The target is a serine/threonine protein kinase from Micromonosporaceae.

Target sequence: MLSRKALTRIGATAVAVGAALTLTPGQAQAAYTPQGVCGSDYYVQRSHGLSGARVYLLYNGSYNCVVAIKTSSVGTPTRITAGLQVEGQGWALDTGLYRYYAGPVKARAAGKCVRFFGYHGGENYTSPWGNCG

Starting nanobody, numbered sequentially along the chain: QVQLQESGGGLVQPGGSLRLSCAASGDISKLDFMGWYRQSPGKQRELVATIIGDVSASHVYSVKGRFTISRENAKNAWYLQMNSLKPEDTGVYYCHAYGFNEPESWGQGTQVTVSS

All structures and binding effects below are a prediction model's plausible estimates, not measurements.

## Round 1

The binder substitutions Ile52Val, Asp54Trp and Glu104Ala are together predicted to be helpful, and the variant becomes the template for further changes. Glu104 in CDR3 hydrogen-bonds to target Tyr119 and rests against Gly122, whereas Ala104 makes a backbone hydrogen bond to target Asn124. In CDR2, Val52 only grazes the target and Trp54 has no stable contact. The binder shifts, and its Tyr37 and His96 now hydrogen-bond to target Tyr119. Removing the glutamate may allow this rearrangement, although its effect is not isolated.

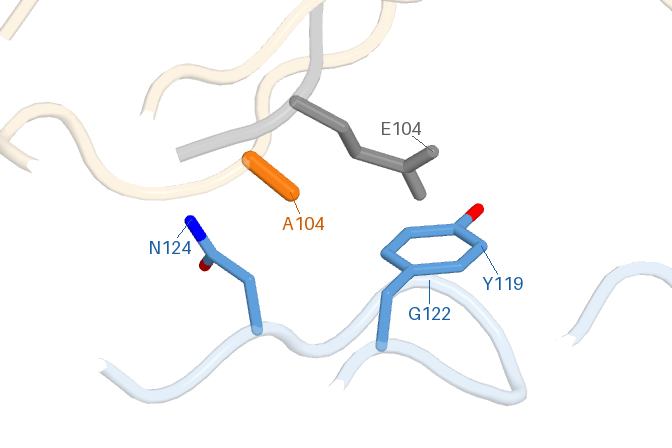
Glu104Ala near target Tyr119, Gly122 and Asn124, with the old side chain gray, the new one orange and target residues blue. Only one of the repeated predictions is pictured each time, with dashes for its possible hydrogen bonds; some don't hold up in repeat predictions, and the text doesn't count them.

## Round 2

His96Val is computed to be strongly unfavorable. In the template, this CDR3 histidine hydrogen-bonds to target Tyr119 and lies against both that residue and Gly122. Valine is shorter and has no polar side-chain group, which may explain why the variant cannot be reliably placed on the target.

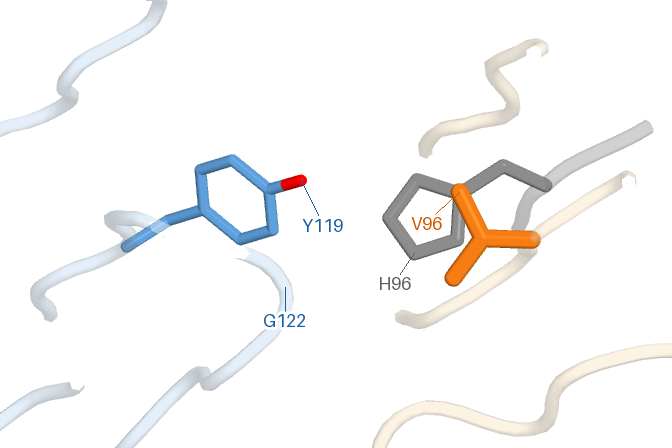
His96Val beside target Tyr119 and Gly122.

## Round 3

The Phe100Val variant is expected to be a weaker binder and is not kept. Valine still meets target Trp91, Leu93 and Phe117 and retains the backbone hydrogen bond to Thr126, but probably fills this hydrophobic patch less well than a phenyl ring. Binder Phe33 also leaves target Leu93 and Phe117 for Arg79.

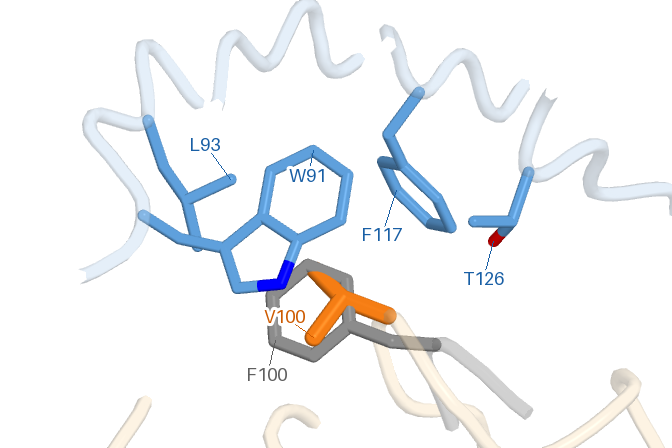
Phe100Val with target Trp91, Leu93, Phe117 and Thr126.

## Round 4

Thr50Tyr with Ala104Leu is heavily disfavored by the calculation. Template Thr50 in CDR2 sits against target Arg79, and binder Ala104 bonds through its backbone to target Asn124. Both replacements are bulkier and could crowd the interface, but no dependable binding geometry emerges to show this.

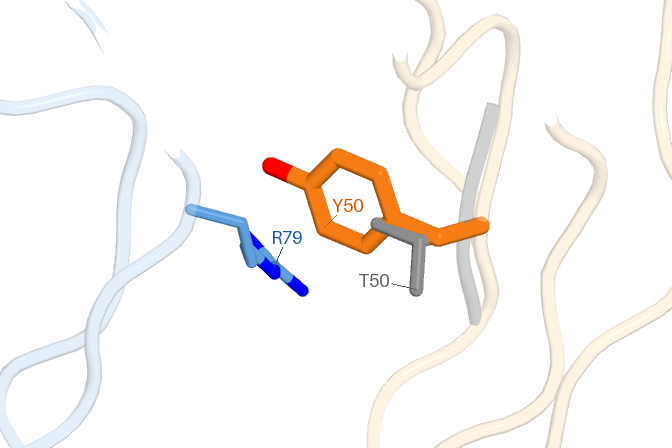
Thr50Tyr near target Arg79, superimposed on the template's pose.

## Round 5

Combining Thr50Asn, Gly99Ser and Phe100Lys is predicted to be very harmful. The variant's position is uncertain, so its contacts cannot be read. Lysine would put a charge into the hydrophobic patch of target Trp91, Leu93 and Phe117, a plausible penalty, though the changes beside target Arg79 and Asn124 may contribute.

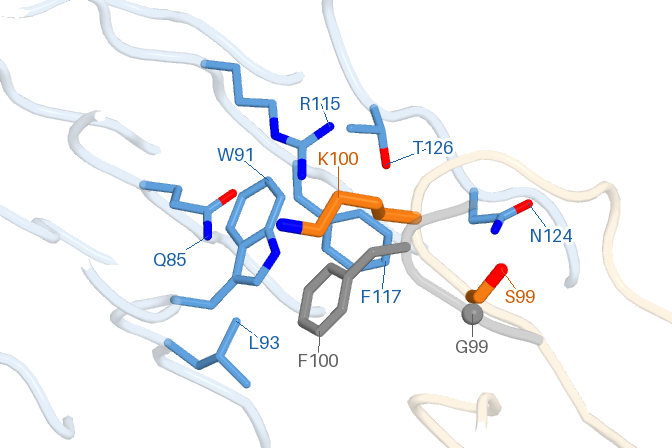
Phe100Lys and Gly99Ser overlaid on the template's pose, near target Trp91, Leu93, Phe117 and Asn124.

## Round 6

Gly99Ser alone is computed to be unfavorable, so glycine stays. The backbone hydrogen bond to target Asn124 survives, while binder Phe33 loses target Leu93 and binder Trp106 gains target Gly122. These contacts do not clearly explain the result; glycine may simply suit the CDR3 backbone shape better.

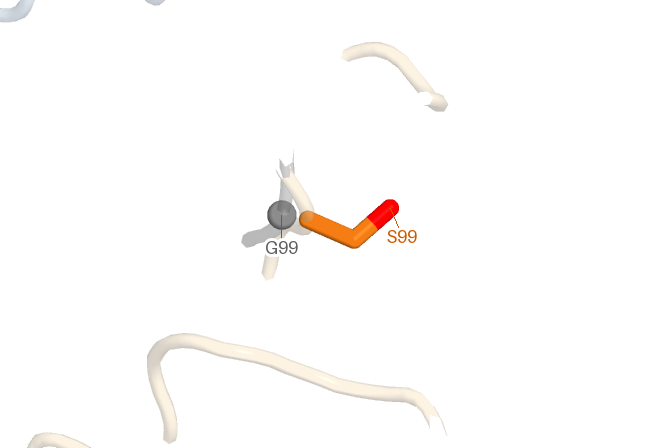
Gly99Ser in the binder, with no target residue near enough to be drawn.

## Round 7

Gly53Asn and Asn101Asp are jointly favored by the calculation and enter the template. Where Asn101 in CDR3 only brushes target Arg115, Asp101 forms a salt bridge with it. Binder position 53 has no lasting contact before or after, but neighboring Trp54 now hydrogen-bonds to the backbone of target Trp91 and leans on Leu93. Binder Tyr61 also reaches target Leu97. Either the charge pairing or the closer engagement of CDR2 could supply the gain.

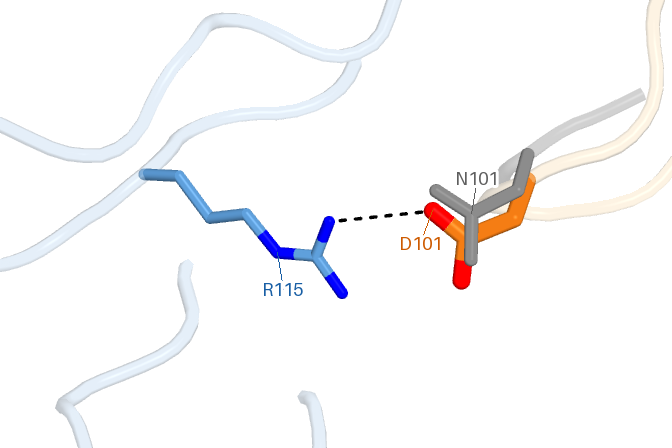
Asn101Asp beside target Arg115.

## Round 8

With Val52Ile, Asn53Ser and Tyr98Phe, the nanobody is expected to be a weaker binder than the template. Phe98 keeps the tyrosine's contacts with target Phe117, Tyr119 and Asn124, and binder positions 52 and 53 remain peripheral. However, the binder shifts: its Phe33 leaves target Phe117, and its Trp54 gains target Thr95 but loses the hydrogen bond to Trp91. The cost may therefore be indirect.

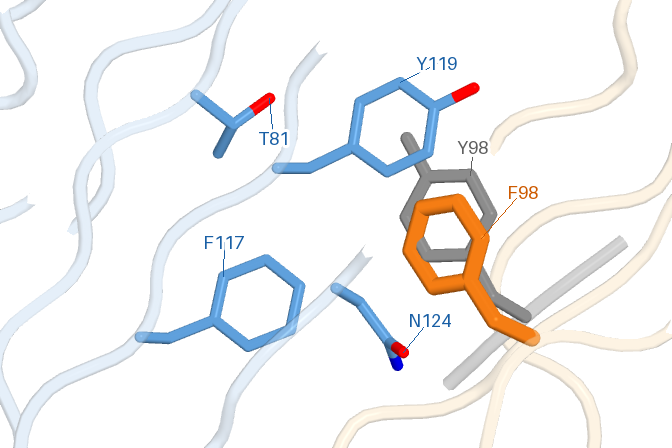
Tyr98Phe among target Thr81, Phe117, Tyr119 and Asn124.

## Round 9

Phe100Val paired with Asp101Gln is predicted to be markedly harmful. Val100 again retains the phenylalanine's partners, but neutral Gln101 cannot form the salt bridge and only skims target Arg115 and Thr126. Binder Phe33, Leu47 and Trp54 also lose interactions. The setback exceeds that of Phe100Val alone on the earlier template, suggesting that the negative charge matters.

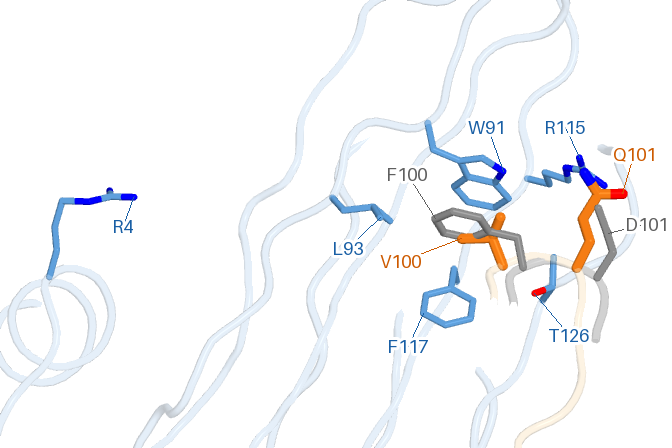
Phe100Val and Asp101Gln with target Trp91, Leu93, Arg115, Phe117 and Thr126.

## Round 10

Val55Ala is computed to be favorable and is carried forward in the template. Neither residue at this CDR2 position touches the target consistently, so the contacts leave the improvement unexplained.

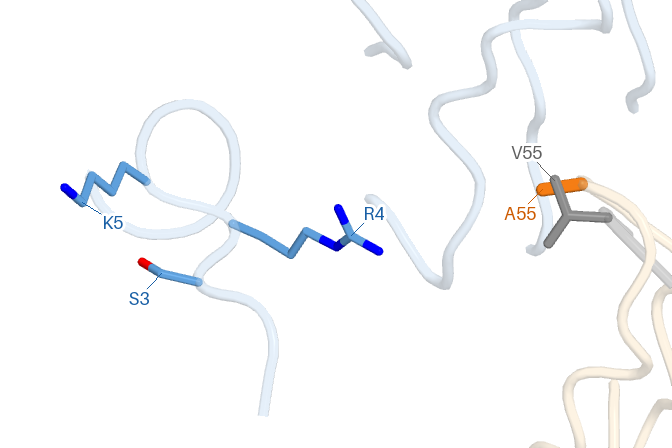
Val55Ala with target Ser3, Arg4 and Lys5.

## Round 11

Phe100Ser plus Asp101Tyr is strongly disfavored by the calculation. No trustworthy arrangement of the complex results. Small, polar serine is presumably a poor cover for target Trp91, Leu93 and Phe117, and tyrosine lacks the charge that pairs with target Arg115.

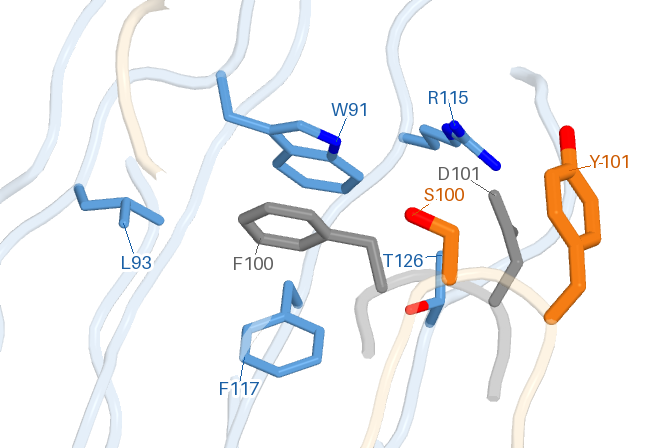
Phe100Ser and Asp101Tyr superimposed on the template's pose, near target Trp91, Leu93, Arg115 and Phe117.

## Round 12

The variant carrying Phe33Leu and Tyr98Trp is expected to be a much weaker binder. Phe33 in CDR1 lies against target Phe117, whereas Leu33 merely grazes target Arg79. Trp98 holds target Phe117 and Tyr119 but not Asn124. Binder Thr50 gains a hydrogen bond to target Arg79, yet binder Trp54 separates from target Trp91. The original rings appear to fit better around target Phe117.

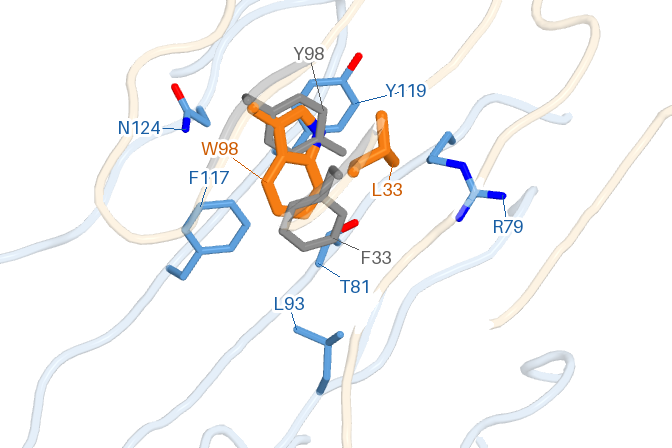
Tyr98Trp and Phe33Leu with target Arg79, Phe117, Tyr119 and Asn124.

## Round 13

His96Tyr and Phe100Ile together are computed to be highly unfavorable. The binder's placement becomes unreliable. Tyrosine may be too large for the histidine's site at target Tyr119 and Gly122, while isoleucine offers no aromatic ring to target Trp91 and Phe117.

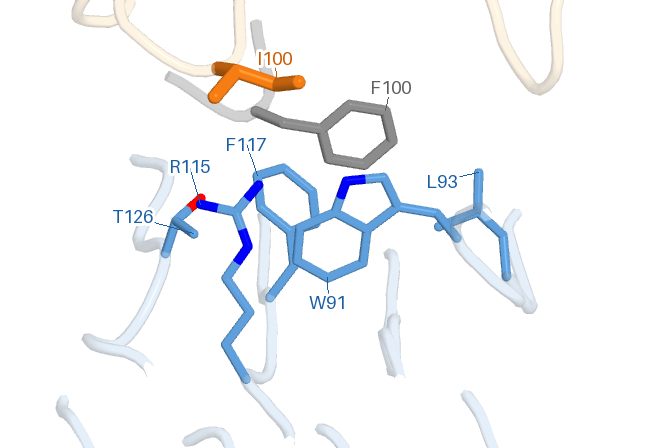
Phe100Ile overlaid on the template's pose, beside target Trp91, Leu93 and Phe117.

## Round 14

His96Thr is predicted to be very harmful. Thr96 makes no persistent contact, giving up the hydrogen bond to target Tyr119 and the packing against Tyr119 and Gly122. Together with round 2, this suggests that the site needs histidine's reach and ring, which a short side chain lacks whether polar or not.

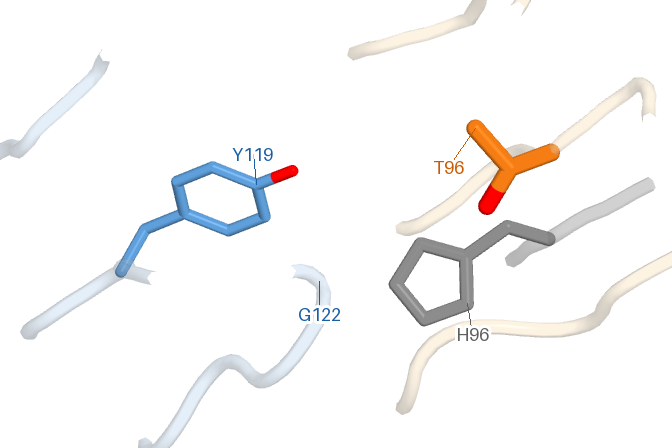
His96Thr next to target Tyr119 and Gly122.

## Round 15

The set Thr50Leu, Val52His and Tyr98Trp is sharply disfavored by the calculation. Leu50 stays at the fringe of target Arg79, and His52 loses valine's faint contact with it. As in round 12, Trp98 gives up target Asn124, binder Trp54 leaves target Trp91, and binder position 33 leaves target Phe117. The recurrence points to the bulk of Trp98, although that substitution is not tested alone.

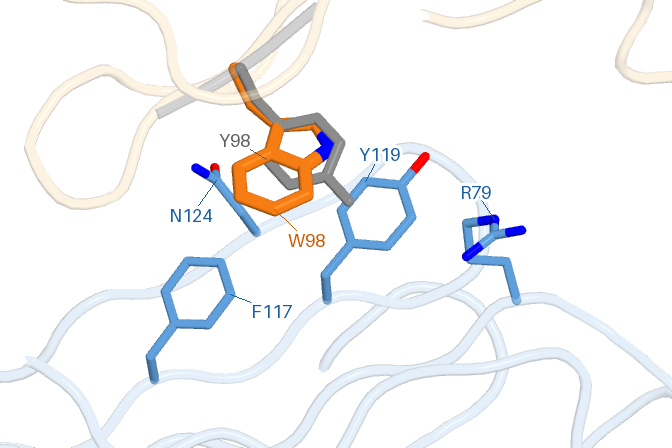
Tyr98Trp among target Arg79, Phe117, Tyr119 and Asn124.

## Round 16

Trp54Met with Gly99Ser is computed to be strongly unfavorable. Met54 touches target Leu93 and Thr95 but loses both the packing and the hydrogen bond at Trp91, consistent with having no ring or side-chain donor. Ser99 this time loses the backbone hydrogen bond to target Asn124. Both losses probably contribute.

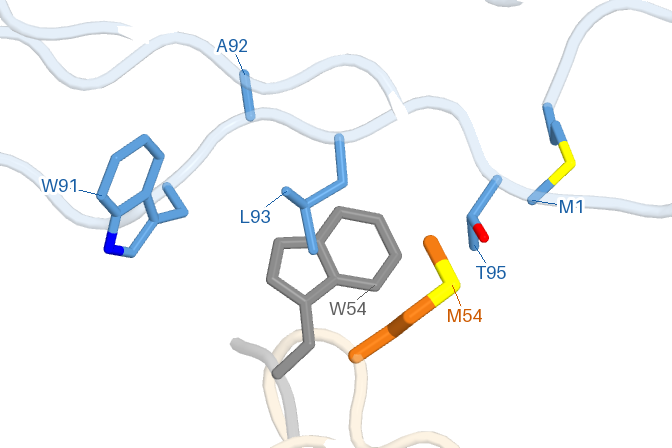
Trp54Met near target Trp91, Ala92, Leu93 and Thr95.

## Round 17

Trp54Asp, a return to the starting residue, is predicted to be harmful, and the template stands. Asp54 finds no stable partner in place of the tryptophan's contacts with target Trp91 and Leu93. This single change supports a role for Trp54, even though it had no stable contact when introduced.

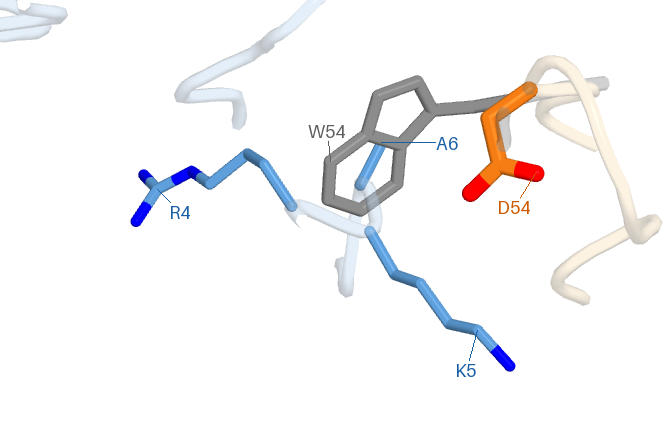
Trp54Asp with target Arg4, Lys5 and Ala6, the template overlaid on the variant's pose.

## Final design and target preferences

The best design is the round 10 template, expected to be a much stronger binder than the starting nanobody. It carries Ile52Val, Gly53Asn, Asp54Trp, Val55Ala, Asn101Asp and Glu104Ala.

Final sequence: QVQLQESGGGLVQPGGSLRLSCAASGDISKLDFMGWYRQSPGKQRELVATIVNWASASHVYSVKGRFTISRENAKNAWYLQMNSLKPEDTGVYYCHAYGFDEPASWGQGTQVTVSS

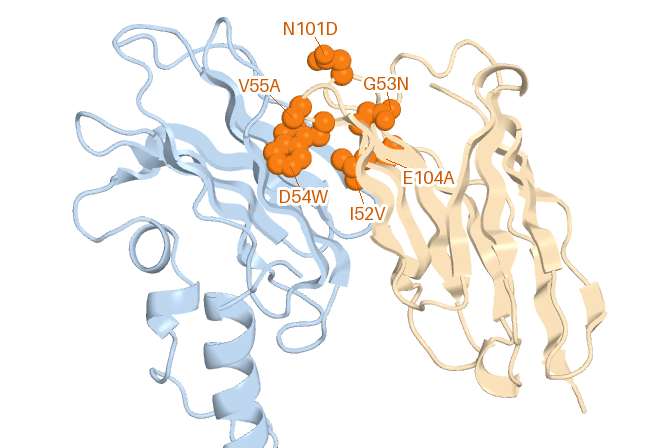
The final complex, with the target pale blue, the binder pale orange and side chains that differ from the start as orange spheres.

The predictions favor a binder that lays aromatic side chains across the target's strands. Binder Phe100 and Trp54 cover target Trp91 and Leu93, while binder Phe33, Tyr98 and Phe100 surround target Phe117. Polar contacts complete the site: binder His96 and framework Tyr37 hydrogen-bond to target Tyr119, and an acidic residue at binder position 101 pairs with target Arg115. The CDR3 backbone bonds to target Asn124 and Thr126, with glycine preferred at binder position 99 and a small alanine retained at 104.

The calculations argue against short side chains at binder position 96, non-aromatic residues at 54 and 100, and serine at 99. On the less direct evidence of combined substitutions, they also discourage tryptophan at 98, leucine at 33, loss of the charge at 101 and added bulk at 50 or 104.